Designing a minibinder for a Bacillaceae spore coat protein

The target was a spore coat protein from the Bacillaceae, or possibly one domain of it. Its site was mostly helical, mixing hydrophobic patches with polar and charged side chains.

Target sequence: MTKNLGTHEALELHEYLVFKNITLTKSATMSKLVQDGELKTILEQDAEMGVRHIETLQQFIANRGMQQ

Starting 93-residue, three-helix minibinder: SGEEKREVAREARENIEALEEIKRRGPYDPEGVREAAEDFERALEILRFLARRLDEDDDLDDDRRRELAELIEMAAEFIERMLEILRSMERAQ

Predicted complex (target, then binder):
């Protein structure tokens, strides 16, 4: 199993991560400033999962940049 | 591409409008404002990481790198605007 991204994959992942970061700011706004109760909890859990996904995907970028 | 820039701008502007409405309407939870600011700072750090790695990646086509760098910079500018709103909300409360 290779961990190295190809050039096309790296470009796509960069774009995806930019968009994902913007959508996470919306989730933070909703969960921290707008919603309350059970919906707030659900949105906070979704945002936490999104952060973990971003962190994992960042490793693919980090590994490519350092070993290229 | 232009489509990705429009999508990012649309999502970011919607959030900026939401933050401005929350500020106008008040009151709002000071802890929530602080927590959102921490999340936005984290998002900004991730964008800076992406910009740095993109700049260091010699295998990528120069035109595509420039296009992505522009997208990253635009997103970062939007998040900095969001942070300015949050900081003003902290000062008002």
């Amino acid at each position: 199993m290779t961990k190295n991204l190809g050039t096309h994959e790296a470009l796509e992942l960069h774009e995806y991560l930019v968009f994902k970061n913007i959508t996470l700011t919306k989730s933070a706004t909703m969960s921290k400033l707008v919603q309350d109760g059970e919906l707030k909890t659900i949105l906070e859990q979704d945002a936490e999962m999104g952060v973990r996904h971003i962190e994992t995907l960042q490793q693919f970028i980090a590994n490519r940049g350092m070993q290229q | 591409s232009g489509e990705e820039k429009r999508e990012v701008a649309r999502e970011a502007r919607e959030n900026i409008e939401a933050l401005e409405e929350i500020k106008r309407r008040g009151p709002y939870d000071p802890e929530g404002v602080r927590e959102a600011a921490e999340d936005f700072e984290r998002a900004l750090e991730i964008l800076r990481f992406l910009a740095r790695r993109l700049d260091e990646d010699d295998d990528l086509d120069d035109d595509r790198r420039r296009e992505l760098a522009e997208l990253i910079e635009m997103a970062a500018e939007f998040i900095e605007r969001m942070l300015e709103i949050l900081r003003s909300m902290e000062r008002a409360q």

All structures and changes in binding were computed, not measured. Each step made swaps in the incumbent, the best design so far. Swapped residues are always the binder's, and the residues they touch are the target's.

1. Threonine went in place of Phe40, which touched the target's Thr25 and Ala28, and leucine in place of Arg53, which touched Ile61. By the model's reckoning, this was a far weaker binder than the incumbent. Leu53 added Ala62, but Thr40 only grazed the target, suggesting that lost hydrophobic bulk hurt.

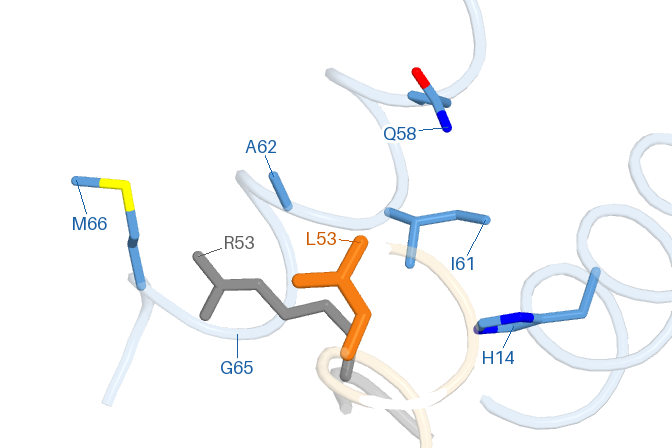
Leucine (orange) in place of Arg53 (gray), with target residues including Ile61 and Ala62 (blue). Throughout, dashed lines are the polar contacts of just the one model drawn; some don't hold up in repeat predictions, and the text doesn't count them.

2. Alanine went in place of Glu11 (touching Phe19 and Lys26), leucine of Arg53 (Ile61), asparagine of Asp59 (grazing Thr7 and Arg64), and leucine of Ala75 (Ile22). The predicted interaction was greatly weakened. No reliable pose emerged, leaving the cause unclear.

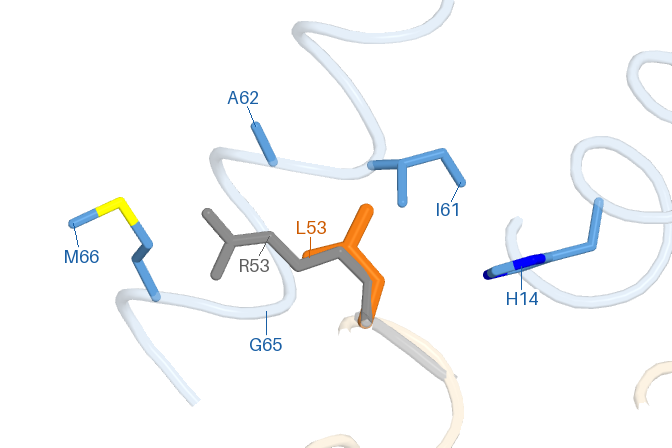
Leucine in place of Arg53, laid onto the earlier pose, near target Ile61 and Ala62.

3. Serine went in place of Asn15, which hydrogen-bonded to Thr25 and Thr29, and lysine in place of Phe49, which lay against Gln58, Ile61 and Ala62. The prediction: a much worse binder. It could not be placed reliably; perhaps a charge suited the largely nonpolar Ile61 patch poorly.

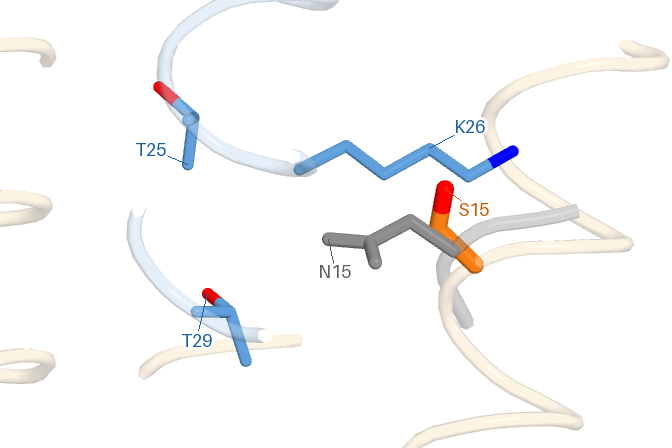
Serine in place of Asn15, near target Thr25, Lys26 and Thr29.

4. Glutamine went in place of Phe40 (touching Thr25 and Ala28), tryptophan of Arg53 (Ile61), and phenylalanine of both Leu60 (Thr7, Leu11) and Leu68 (Leu11, His14, Glu15). The model judged this a far weaker binder. Its pose was uncertain, and no single swap could be blamed.

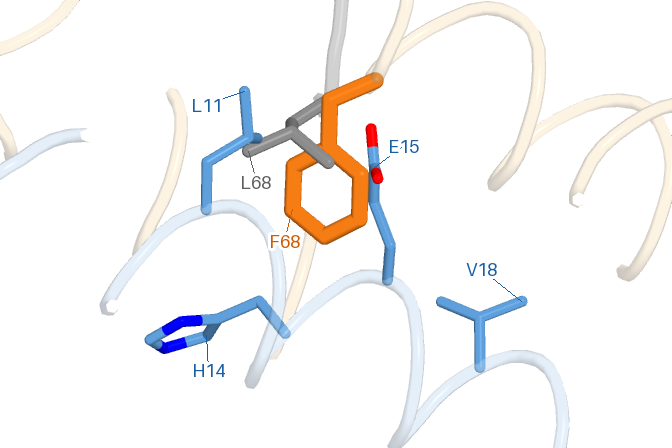
Phenylalanine in place of Leu68, near target Leu11, His14 and Glu15.

5. On helix 2, tryptophan went in place of Phe49 (touching Gln58, Ile61 and Ala62) and asparagine in place of Leu50 (His14, Leu17). The modelled interaction was strengthened, and both swaps were carried forward. Trp49 spanned Leu17, Gln58 and Ile61, while Asn50 hydrogen-bonded to His14's backbone and side chain. The broader ring, the polar partner for histidine, or both may have helped.

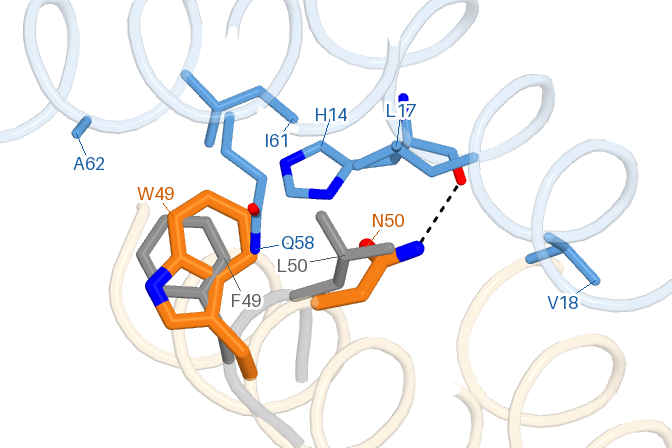
Tryptophan and asparagine in place of Phe49 and Leu50, near target His14, Leu17 and Ile61.

6. Alanine went in place of Val8 (touching Phe19 and Ile22), tyrosine of Glu11 (Lys26), methionine of Ile46 (Asn21, Ile54), and phenylalanine of Trp49 (Leu17, Gln58, Ile61). The computed result: a worse binder. Ala8 had no steady contact, Phe49 kept only Gln58, and both salt bridges to Lys26 disappeared. Thinner packing probably contributed.

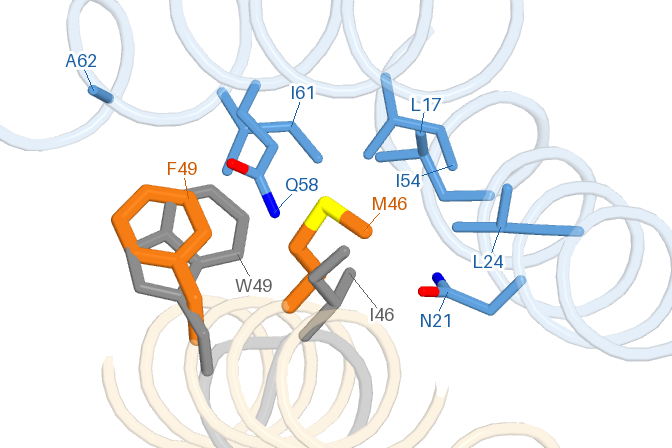
Methionine and phenylalanine in place of Ile46 and Trp49, near target Ile54 and Gln58.

7. Phenylalanine went in place of Asn50, His14's hydrogen-bond partner, and glutamine in place of Arg53, which touched Ile61. By the model's estimate, this bound far more weakly than the incumbent. Gln53 kept its contact, while Phe50 met Leu17 and Val18 but could not hydrogen-bond to His14, the likelier problem.

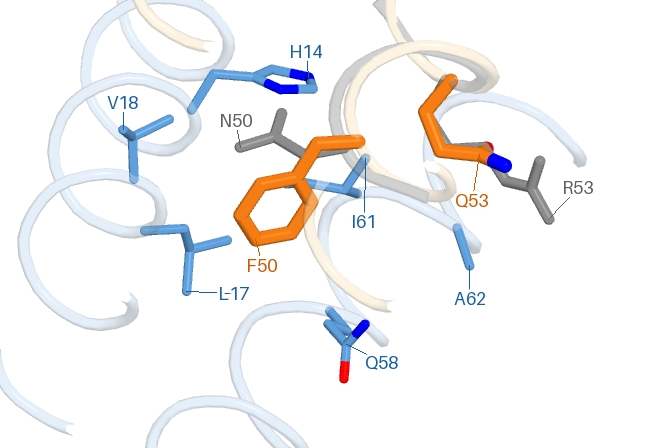
Phenylalanine and glutamine in place of Asn50 and Arg53, near target His14 and Ile61.

8. Threonine went in place of Leu47 (touching Val18 and Asn21), serine of Leu54 (His14), aspartate of Ile79 (Ile22, Thr25), and leucine of Met82 (Thr25). Predicted binding was weakened. Thr47 hydrogen-bonded to Asn21, but positions 79 and 82 lost their packing. Aspartate was probably a poor neighbour for hydrophobic Ile22.

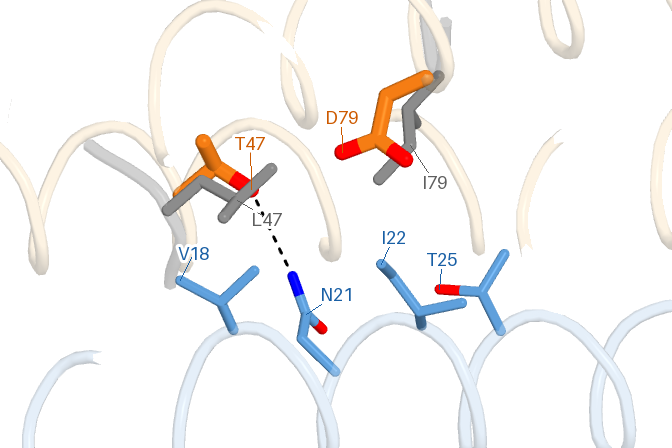
Threonine and aspartate in place of Leu47 and Ile79, near target Asn21 and Ile22.

9. Lysine went in place of Glu4, which touched Phe19 and the like-charged Glu15, and glutamine in place of Arg53, on Ile61. The prediction: no real change in binding, so the incumbent stayed. Both kept their contacts. Relieving the repulsion apparently mattered little, and tolerance of Gln53 further implicated Phe50 in step 7.

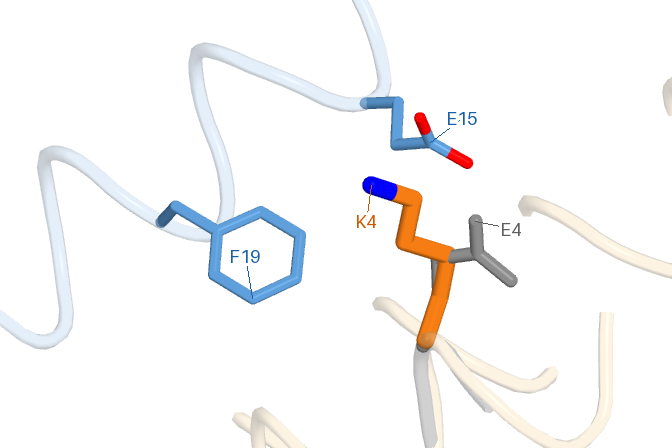
Lysine in place of Glu4, near target Glu15 and Phe19.

10. Phenylalanine went in place of both Asn15 (touching Thr25, Lys26 and Thr29) and Trp49 (Leu17, Gln58, Ile61), glutamine of Leu19 (Thr29), and asparagine of Ala43 (Asn21). The model rated this a weaker binder. Phe15 reached Met30 and Asn43 hydrogen-bonded to Thr25, but Gln19 only brushed Thr29 and Phe49 missed Leu17, losses that may have outweighed the gains.

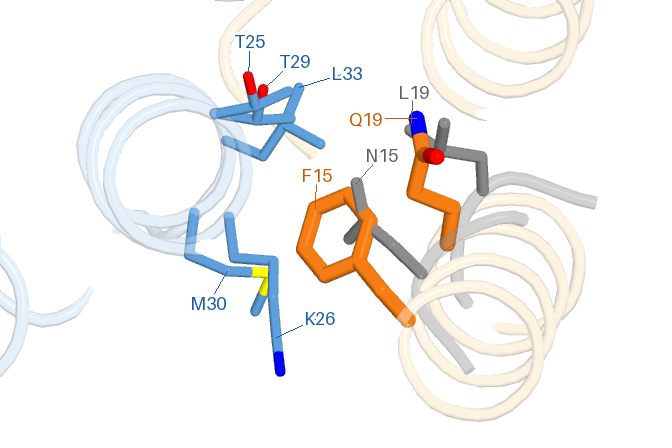
Phenylalanine and glutamine in place of Asn15 and Leu19, near target Thr29 and Met30.

11. Aspartate went in place of Leu60 (touching Thr7 and Leu11), glutamate of Arg66 (no steady contact), tyrosine of Leu68 (Leu11, Glu15), and leucine of Met82 (Thr25). The computed interaction was greatly weakened. Tyr68 kept both partners, but Leu82 only grazed Thr25 and Asp60 lost contact. Losing the loop's hydrophobic hold plausibly contributed.

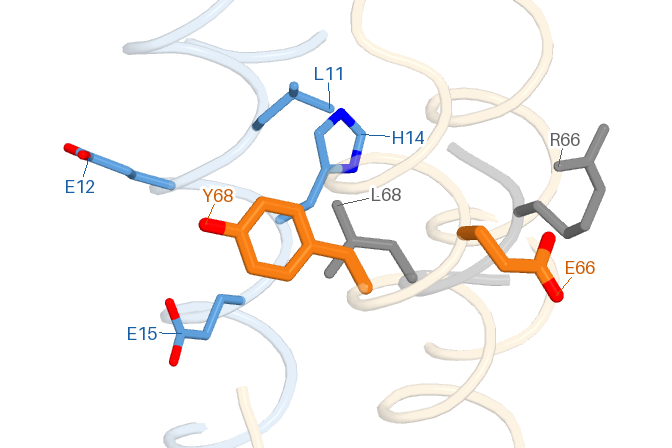
Tyrosine and glutamate in place of Leu68 and Arg66, near target Leu11 and Glu15.

12. Valine went in place of Ala12, which brushed Ile22, and arginine in place of Ala43, whose backbone hydrogen-bonded to Asn21. The model's verdict: a worse binder. Arg43 engaged Asn21, Leu24 and Thr25, but Val12 made no steady contact, and the binder's Asn15 and Leu19 lost Thr29. Added bulk may have displaced helix 1.

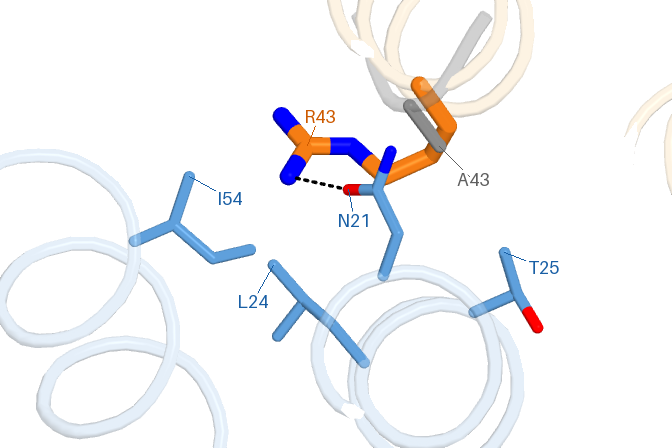
Arginine in place of Ala43, near target Asn21, Leu24 and Thr25.

13. Alanine went in place of Val8 (touching Phe19 and Ile22), tyrosine of Glu11 (Lys26), phenylalanine of Asn15 (Thr25, Lys26, Thr29), and leucine of Phe40 (Thr25, Ala28). By the model's reckoning, this bound about as well as the incumbent, which stayed. Leu40 kept Thr25, Tyr11 covered Ile22, Thr23 and Lys26, and Phe15 added Met30. New packing seemingly offset lost polar contacts.

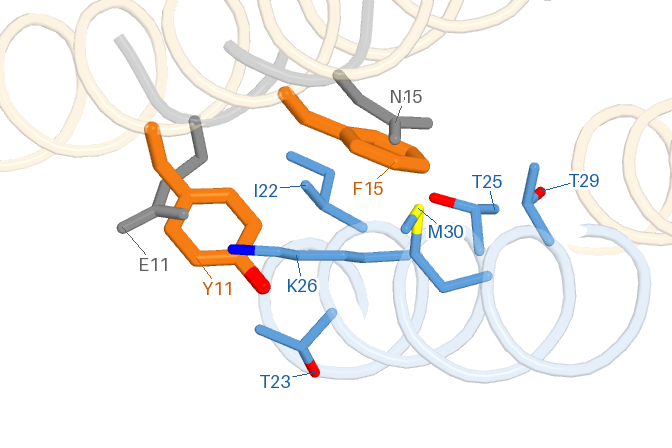
Phenylalanine and tyrosine in place of Asn15 and Glu11, near target Ile22, Lys26 and Met30.

14. Tyrosine went in place of Glu4 (touching Glu15 and Phe19), alanine of Asn15 (Thr25, Lys26, Thr29), valine of Asp39 (Ala28, Lys32), and glutamine of Ala43 (Asn21). The predicted interaction was strengthened, and all four were carried forward. Tyr4 added Tyr16, Val39 covered Leu24 and Ala28, and Gln43 hydrogen-bonded to Asn21 while lying against Leu24 and Thr25. Together, their packing apparently outweighed the hydrogen bonds lost at position 15 and the salt bridge lost at 39.

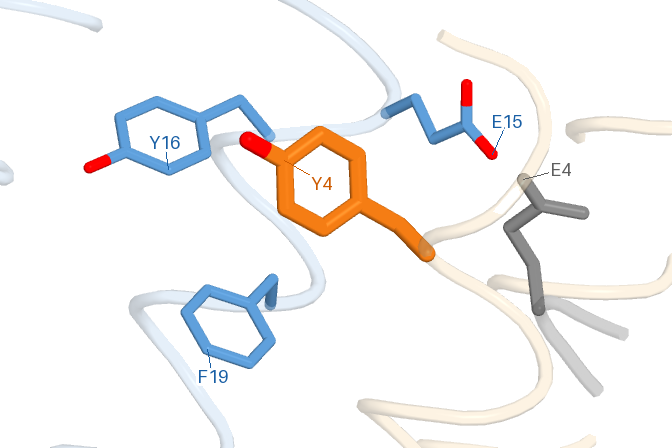
Tyrosine in place of Glu4, near target Glu15, Tyr16 and Phe19.

15. Methionine went in place of Leu19 (touching Thr29), tyrosine of Trp49 (Leu17, Gln58, Ile61, Ala62), glutamine of Leu60 (Thr7, Leu11), and histidine of Leu71 (Val18). The prediction: a much worse binder. Met19 and His71 kept their partners, but Tyr49 retained only Gln58 and Gln60 hardly reached the target, so lost hydrophobic contact was a likely cause.

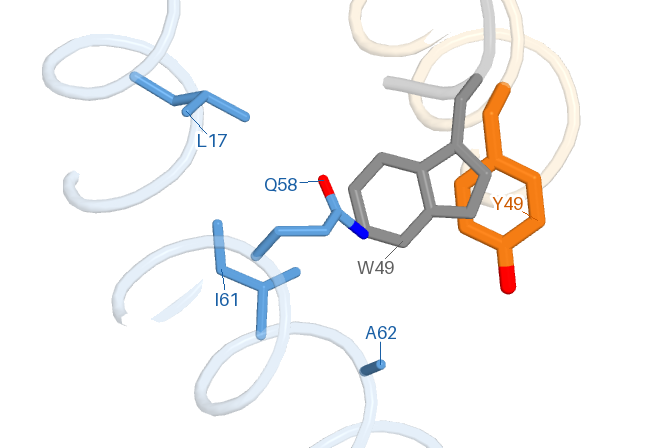
Tyrosine in place of Trp49, near target Leu17, Gln58 and Ile61.

16. Serine went in place of Lys5 (grazing Glu15), phenylalanine of Leu19 (touching Thr29), aspartate of Val39 (Leu24, Ala28), and valine of Ile79 (Ile22, Thr25). The model made this a weaker binder than the incumbent. Ser5 hydrogen-bonded to Glu15, Phe19 added Leu33, and Asp39 regained the Lys32 salt bridge. Packing lost at positions 39 and 79 probably mattered more.

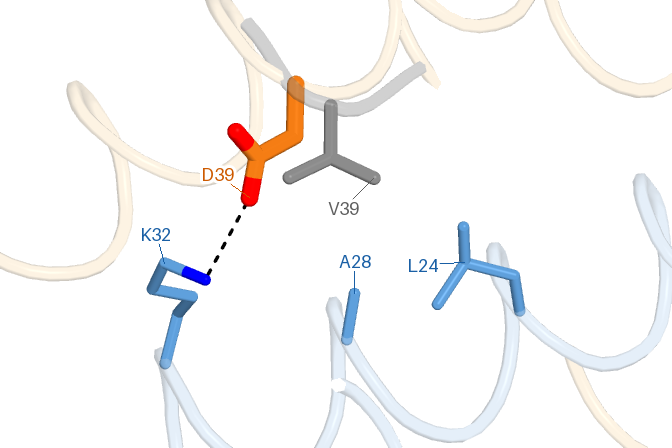
Aspartate in place of Val39, near target Leu24, Ala28 and Lys32.

17. Glutamine went in place of Glu11 (touching Phe19, salt-bridged to Lys26) and isoleucine in place of Leu68 (Leu11, Glu15). The modelled interaction was preserved, and the incumbent stayed. Gln11 hydrogen-bonded to Lys26 and Ile68 kept its partners while adding His14, suggesting that similar chemistry sufficed.

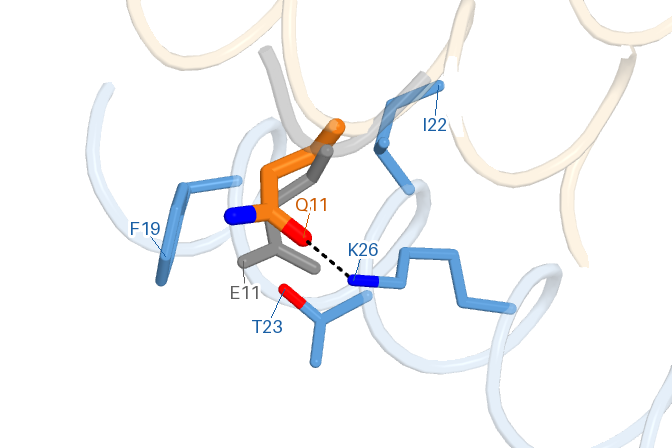
Glutamine in place of Glu11, near target Phe19 and Lys26.

The best design, from step 14, carried Tyr4, Ala15, Val39, Gln43, Trp49 and Asn50. It was predicted to bind better than the start, with a confidently modelled interface.

Final sequence: SGEYKREVAREAREAIEALEEIKRRGPYDPEGVREAAEVFERQLEILRWNARRLDEDDDLDDDRRRELAELIEMAAEFIERMLEILRSMERAQ

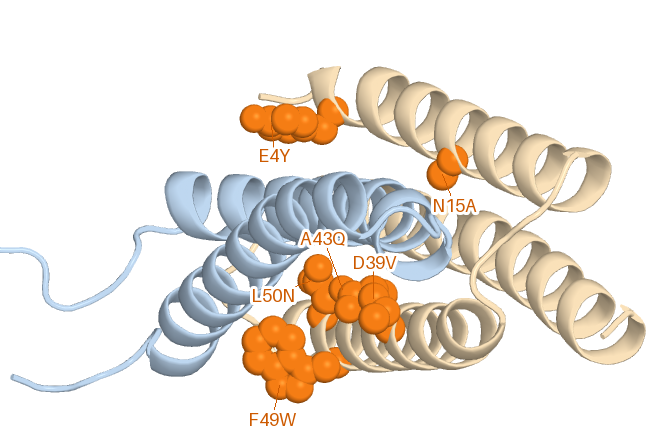
The final complex, with the target pale blue, the binder pale orange and changed side chains as orange spheres.

The predictions favored broad hydrophobic coverage with a few well-placed polar groups. On the binder's helix 2, that meant tryptophan at 49 to span the target's Leu17 and Ile61, asparagine at 50 for His14, glutamine at 43 for Asn21, valine at 39 for Leu24, and a sizeable hydrophobic residue at 40 for Thr25. Elsewhere they favored tyrosine at 4, leucine at 60, leucine or isoleucine at 68, and isoleucine at 79, while positions 11 and 15 accepted varied chemistry.

Because swaps came in groups, these preferences remain inferences. The predictions argued against smaller side chains at 49, phenylalanine at 50, polar residues at 40, 60 or 79, and giving up packing for a salt bridge at 39.